The target is a BLUF domain-containing protein from Pseudomonadota, possibly just one domain of it. The site in question spans strands, helices and loops, and mixes hydrophobic side chains with charged ones, many of them acidic.

Target sequence: MNLSPALYEVLYVSTIAPEQPLSVVAEIAGSARQVNVELDVTGLLIFDGQRFCQQLEGPQKAVLKLIERIRNDPRHINIEVLHHGPLAGRRFQHFSLAFSTVEDVEALARMELLDGEAAIAAFEAVRGELVL

The binder is a nanobody, and it starts from this sequence: QVQLQESGGGLVQPGGSLRLSCAASGFTFSQHVLSWVRQAPGEGREWVSSISSSGSYTYYADSVKGRFTIARDNVKNTLYLLMDSLKSDDTAVYYCAKRSSFLILSGPHHYWGQGTQVTVSS

Co-folded model of the target and the binder:
Amino acid sequence: MNLSPALYEVLYVSTIAPEQPLSVVAEIAGSARQVNVELDVTGLLIFDGQRFCQQLEGPQKAVLKLIERIRNDPRHINIEVLHHGPLAGRRFQHFSLAFSTVEDVEALARMELLDGEAAIAAFEAVRGELVL
Amino acid sequence: QVQLQESGGGLVQPGGSLRLSCAASGFTFSQHVLSWVRQAPGEGREWVSSISSSGSYTYYADSVKGRFTIARDNVKNTLYLLMDSLKSDDTAVYYCAKRSSFLILSGPHHYWGQGTQVTVSS
């Protein structure tokens, strides 16, 4: 008998570290896809030229371990976890990581100032405008 | 250790002004969003305002928009709340707040200072 794993999610915003070339964004997305498959994690990574926004979802231990690695990654700074908590069902059912860029720098800057349900609503609004 | 210490509260007449300060230490101040929250007697904590790490973006609760200004000095590691046109409904203990960097299920989501009392009375 297998227990259904508890799903957990984390939503964060961060800023690409100074002196990092923009090519690092592709490296991050590529390595994150591999790690996500191994950990049974899915999610979305958004980059707007300055800020990252990422939603991670999966088994709680895996998600918590992964966000700790992400927080310690020197390629970004100003890491703000906007929301974390139990998740009833995955938001993403396709590849281990959806990745998109956006040109509107205001959306992620404003999201960075939100918490909890407001942050999730803003994330879902941004997600709704993406072509994935 | 994250430490936040608020000051600048006091007794003021309706329509008056105050400037609150929050001295911060124990973290890289310039890398974090900071916020003001307040708690009136017998009520829960109410979010007041937040400011981005650089200071370029600010956000306010509707109840204070146009009257309060949040600011930061990343050289002095100090957060400010400039309060104008004060009303009796603004009477509260005001707290400086920072999000926790750790996702501990049993731990706080925010760090708080000890607070500074603002009293607006005629």

Every structure and outcome here is computed, with predictions ranking the variants and nothing measured in an assay. Residues are numbered sequentially along each chain, not by an antibody scheme. Each round mutates the best binder so far, the incumbent.

Round 1. Does S53D, in CDR2, affect how the binder holds the target?

Prediction: It seems to, and binding weakens. S53 hydrogen-bonds to target N78, whereas the aspartate variant has no reliable placement. A negative charge may be a poor substitute for a neutral hydroxyl here. S53 stays.

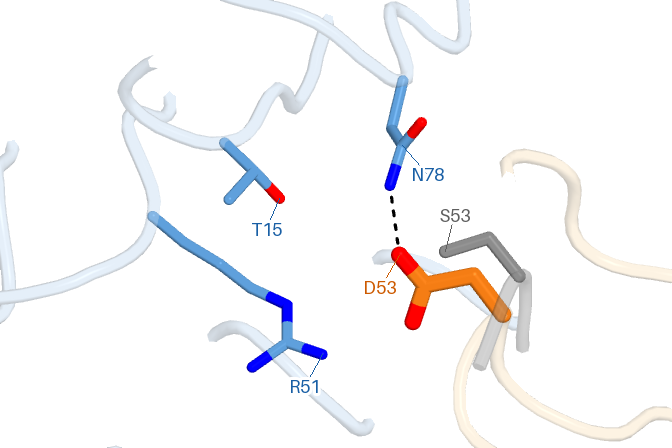
S53D near target T15, R51 and N78, with the old side chain gray, the new one orange and target residues blue. Here and below, any dashes link polar atoms that lie close in one sampled model; the description keeps to bonds found in a majority of the models.

Round 2. Where does Y57W, also in CDR2, stand relative to the incumbent?

Prediction: Far behind. Y57 rests against E106 and A109 on a target helix, and with tryptophan the complex becomes uncertain. Both rings are aromatic, so the larger one probably fits badly. Y57 stays.

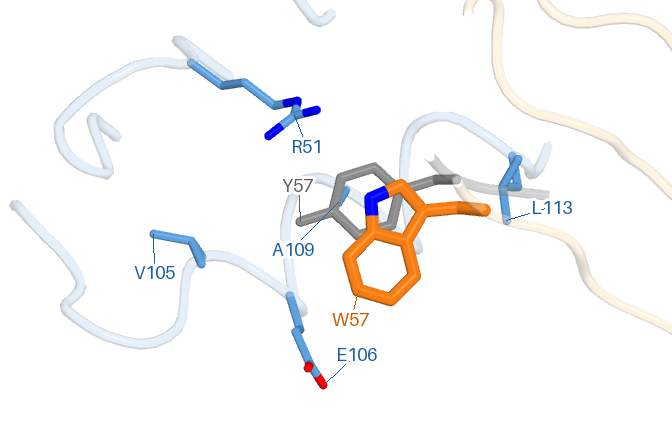
Y57W beside target E106, A109 and L113.

Round 3. Suppose Y59D in CDR2 and L103G in CDR3 are introduced together. What happens to binding?

Prediction: It probably weakens greatly. Y59 covers target L113 and L114, while L103 sits among target V10, L64, I67, V81 and H84. The variant has no convincing bound arrangement and is dropped. Both mutations remove hydrophobic surface, so either or both could be responsible.

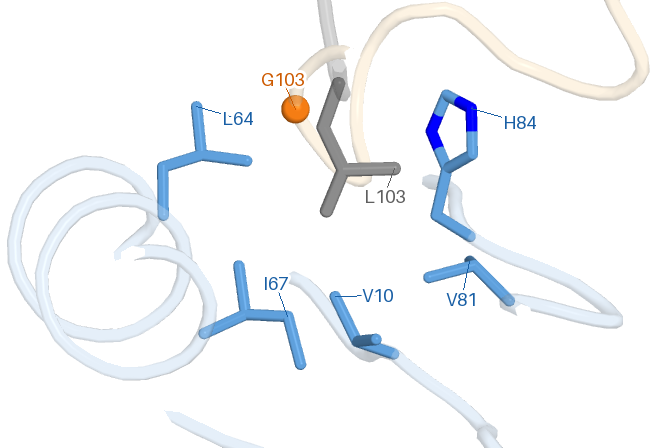
L103G, laid onto the earlier pose, among target V10, L64, I67, V81 and H84.

Round 4. Does the L103I variant bind less well than the incumbent?

Prediction: No, it is expected to bind better. Isoleucine meets the same five target residues as leucine, although binder Q31 loosens its contact with target N78. Branching nearer the backbone may suit this hydrophobic patch, but the contacts alone do not explain the gain. L103I is carried forward.

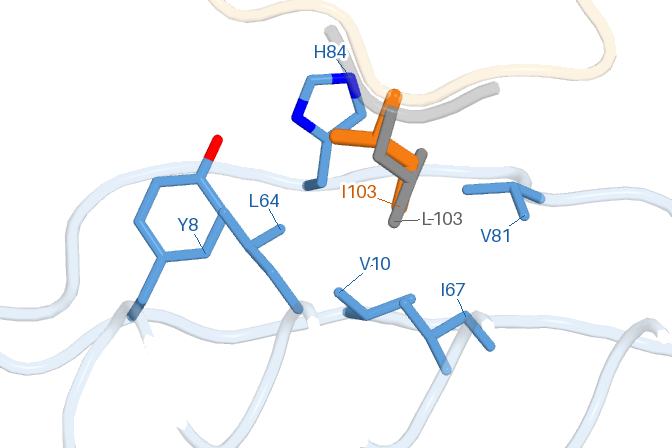
L103I among target V10, L64, I67, V81 and H84.

Round 5. How does binding shift, if at all, with S30H in CDR1 and S50W in CDR2?

Prediction: It shifts sharply downward. S30 only grazes target N78, while S50 lies against target L113. The variant cannot be placed with confidence. Crowding by tryptophan is plausible, though this pair does not separate the two effects. Both serines stay.

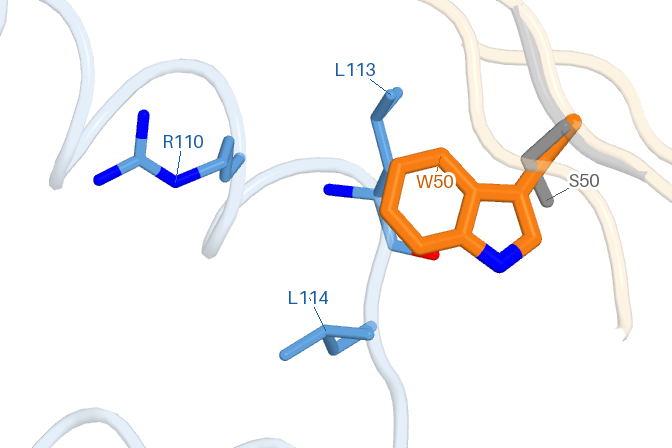
S50W, laid onto the earlier pose, near target R110, L113 and L114.

Round 6. Does S100A, in CDR3, make a difference to binding?

Prediction: It seems to, and binding improves. Neither residue keeps a steady contact with the target. Elsewhere, binder L105 gains contact with target Q60, and the backbone of binder S101 loses its hydrogen bond to target R71. The benefit may be indirect, through the shape of the loop. S100A joins the incumbent.

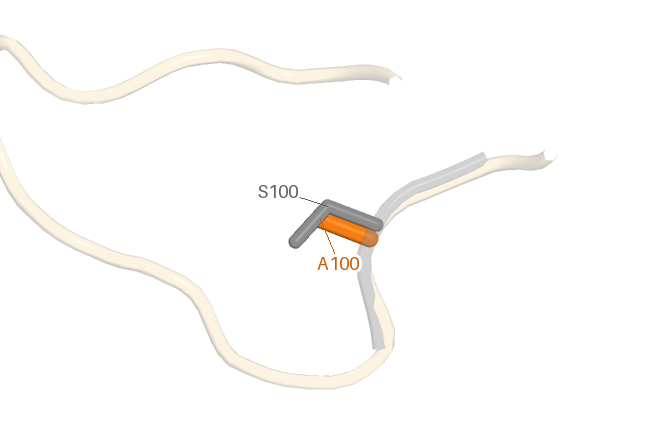
S100A, with no target residue close enough to draw.

Round 7. Where does Q31N, in CDR1, rank against the incumbent?

Prediction: About level. Glutamine and the shorter asparagine both merely brush target N78 and E80, which suggests that the length of this amide matters little. The incumbent keeps Q31.

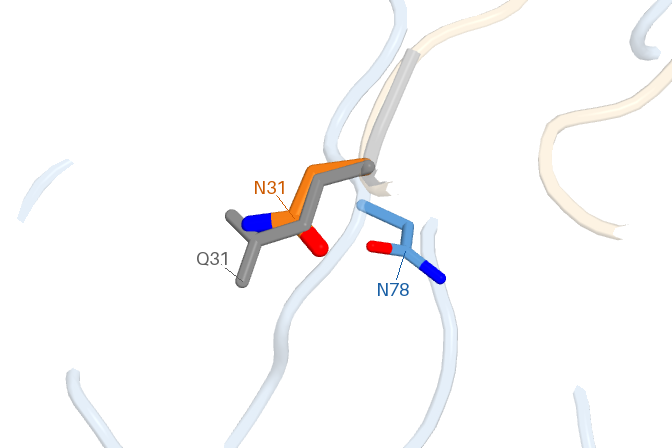
Q31N beside target N78.

Round 8. Suppose we introduce R99M in CDR3. What becomes of binding?

Prediction: It likely weakens a great deal. R99 forms salt bridges with target E80 and D115 and hydrogen-bonds to the backbone of target E112 and L114. Methionine is long too, but its side chain has no charge and donates no hydrogen bonds, which probably explains why no dependable complex emerges. R99 stays.

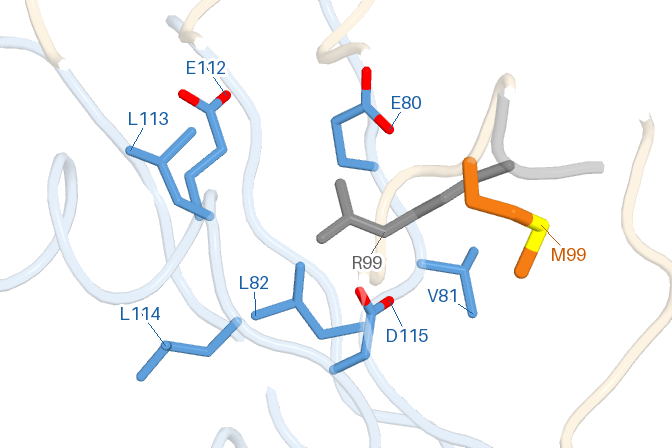
R99M, laid onto the earlier pose, near target E80, E112, L114 and D115.

Round 9. Does the variant with L105D, in CDR3, bind less well than the incumbent?

Prediction: Yes, much less well in the model. L105 nestles against target Y8, Q60 and L64, whereas aspartate makes no lasting contact. A short, charged side chain presumably prefers water to this largely nonpolar surface. L105 stays.

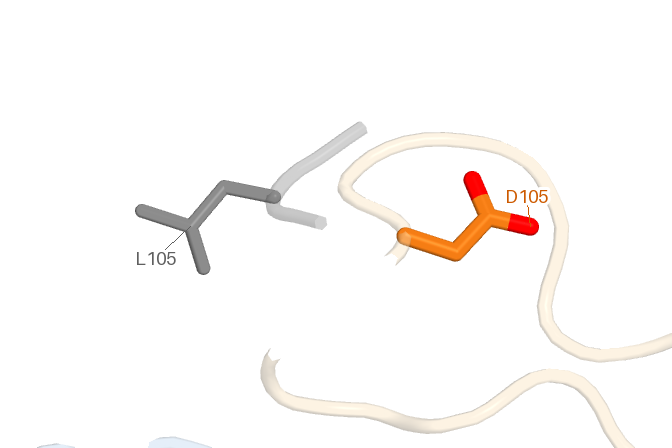
L105D, with the old binder laid onto the new pose and no target residue close enough to draw.

Round 10. Which way, if any, does binding move with S50L in CDR2?

Prediction: Steeply downward. Serine fits against target L113, and with leucine the binder's position is in doubt. A hydrophobic neighbour might seem to invite leucine, but this result, like the pair containing S50W, suggests there is room only for something small. S50 stays.

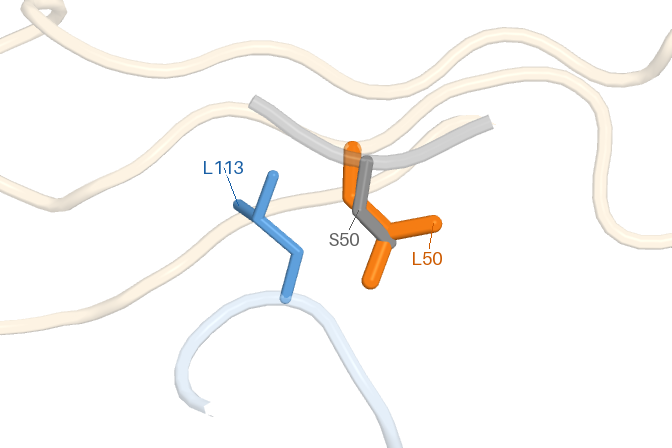
S50L beside target L113.

Round 11. Does Y57R change how well the binder binds?

Prediction: It appears to, and binding weakens greatly. Arginine keeps the contact with target A109 and forms a salt bridge with target E106, where tyrosine simply packs. The charge pair apparently cannot replace the fit of the ring, perhaps because water competes for exposed charges. Y57 stays.

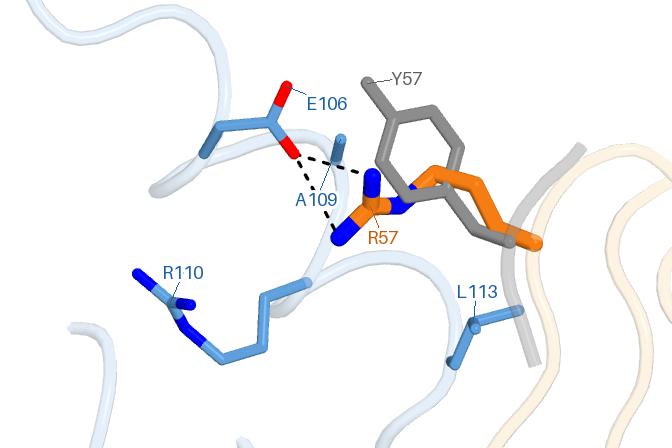
Y57R near target E106, A109, R110 and L113.

Round 12. Where does the pair Q31K and Y57A stand against the incumbent?

Prediction: Far behind. Lysine skims target N78 and E80 just as glutamine does. Alanine gives up the packing against target E106 and A109 and scarcely reaches target L113. New hydrogen bonds, from binder S50 to the target L113 backbone and from binder H110 to target D115, do not rescue the variant. The missing ring is the likelier cause, though neither mutation is tested alone. Neither is kept.

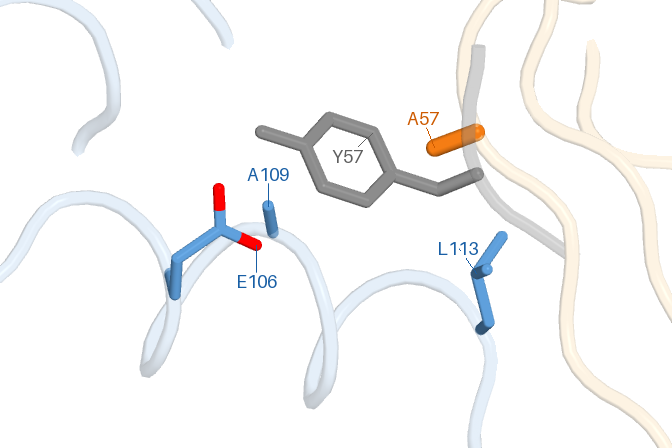
Y57A near target E106, A109 and L113.

Round 13. Suppose L105G is introduced. What happens to binding?

Prediction: It probably falls a long way. Glycine leaves no side chain to meet target Y8, Q60 and L64, and the bound arrangement becomes unreliable. Taken with L105D, this suggests that the hydrophobic bulk of leucine matters. L105 stays.

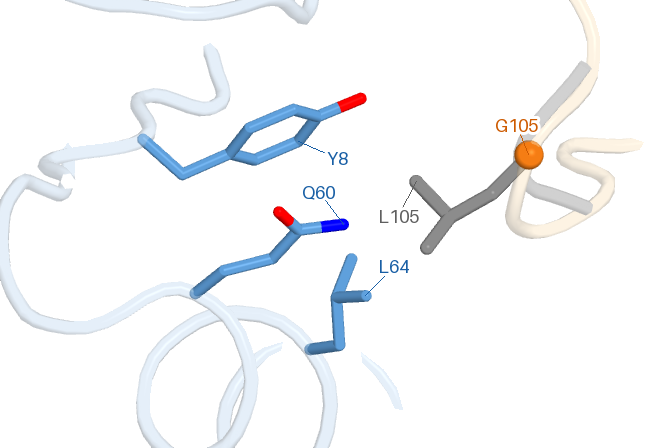
L105G near target Y8, Q60 and L64.

Round 14. Does the variant with S52R, in CDR2, bind less well than the incumbent?

Prediction: Yes, it is expected to bind far less well. S52 lightly touches target E112 and L113, and the arginine variant finds no trustworthy placement. Despite the nearby acid, so long a side chain may simply lack room. S52 stays.

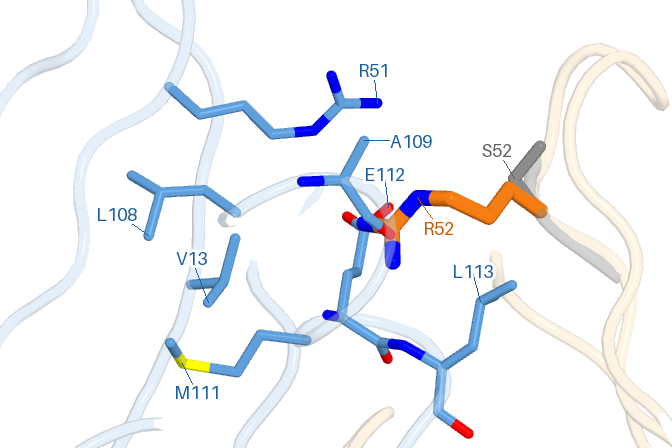
S52R, laid onto the earlier pose, near target R51, A109, E112 and L113.

Round 15. How does binding shift, if at all, with F102R and S106G, both in CDR3?

Prediction: It shifts upward. F102 leans on target R71, while R102 forms a salt bridge with target E68, though it sits near the like charge of R71. Binder position 106 has no steady contact before or after, and binder H110 gains a hydrogen bond to target D115. The salt bridge may outweigh the repulsion, or glycine may help the loop settle, so the credit cannot be assigned. Both are carried forward.

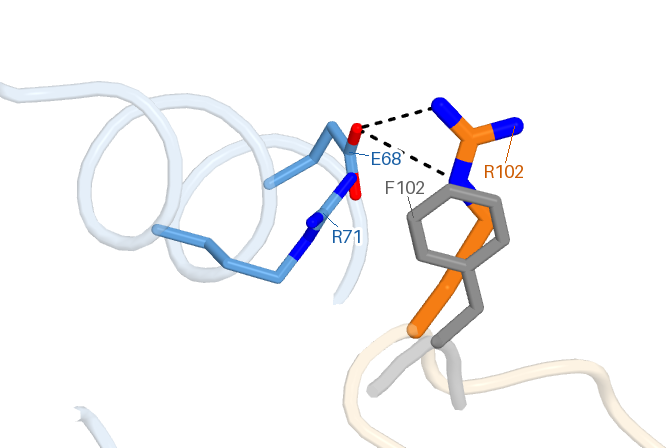
F102R beside target E68 and R71.

Round 16. Does V33Y, in CDR1, affect binding?

Prediction: It seems to, and binding weakens severely. V33 tucks against target E80, E112 and L113, and its backbone hydrogen-bonds to E80. With tyrosine the complex is uncertain, probably because the ring overfills a space suited to valine. V33 stays.

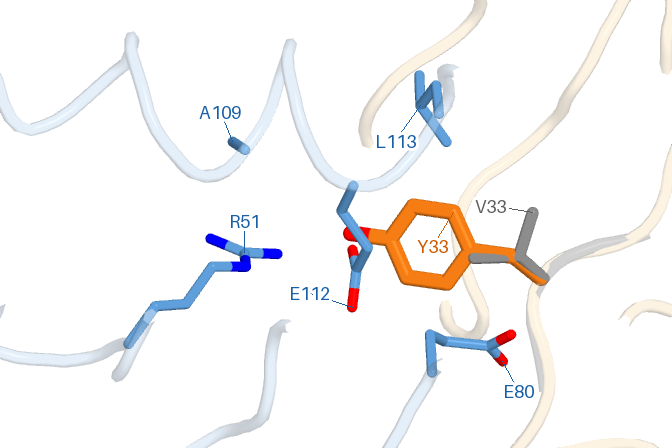
V33Y, laid onto the earlier pose, near target E80, E112 and L113.

The best design of the series carries S100A, F102R, L103I and S106G. It ranks far above the start, and its interface is predicted with confidence.

Its sequence: QVQLQESGGGLVQPGGSLRLSCAASGFTFSQHVLSWVRQAPGEGREWVSSISSSGSYTYYADSVKGRFTIARDNVKNTLYLLMDSLKSDDTAVYYCAKRASRIILGGPHHYWGQGTQVTVSS

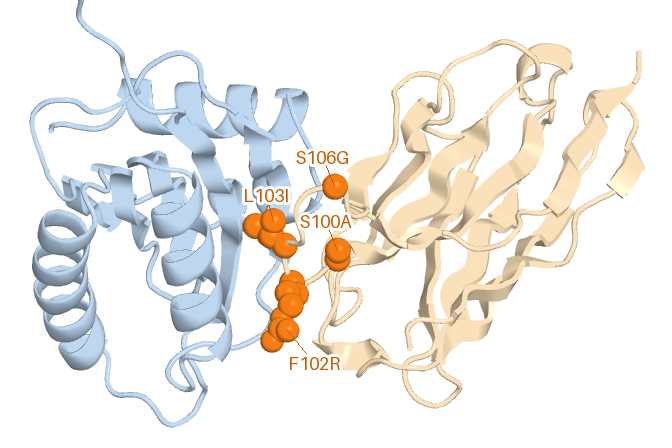
The whole final complex, with the target pale blue, the binder pale orange and side chains that differ from the start as orange spheres.

So what does this target want from a binder? The predictions favor a CDR3 that combines charge with hydrophobic packing. Arginine at 99 engages target E80, D115 and the nearby backbone. Isoleucine at 103 fills the patch around target V10, L64, I67 and V81, and leucine at 105 covers target Y8, Q60 and L64. Alanine is favored at 100, as is arginine at 102, facing target E68, when paired with glycine at 106. Binder H109 and H110 add hydrogen bonds to target H84 and D115, though no round tests them.

In the other loops, the predictions favor tyrosine at 57 against target E106 and A109, and compact side chains at 33, 50 and 52 around target L113. Binder Y59 also covers target L113 and L114, though it is tested only in a pair. They argue against adding bulk at those compact positions, placing aspartate at 53 or 105, stripping away hydrophobic side chains, removing the charge at 99, or trading the tyrosine at 57 for a larger ring or a salt bridge.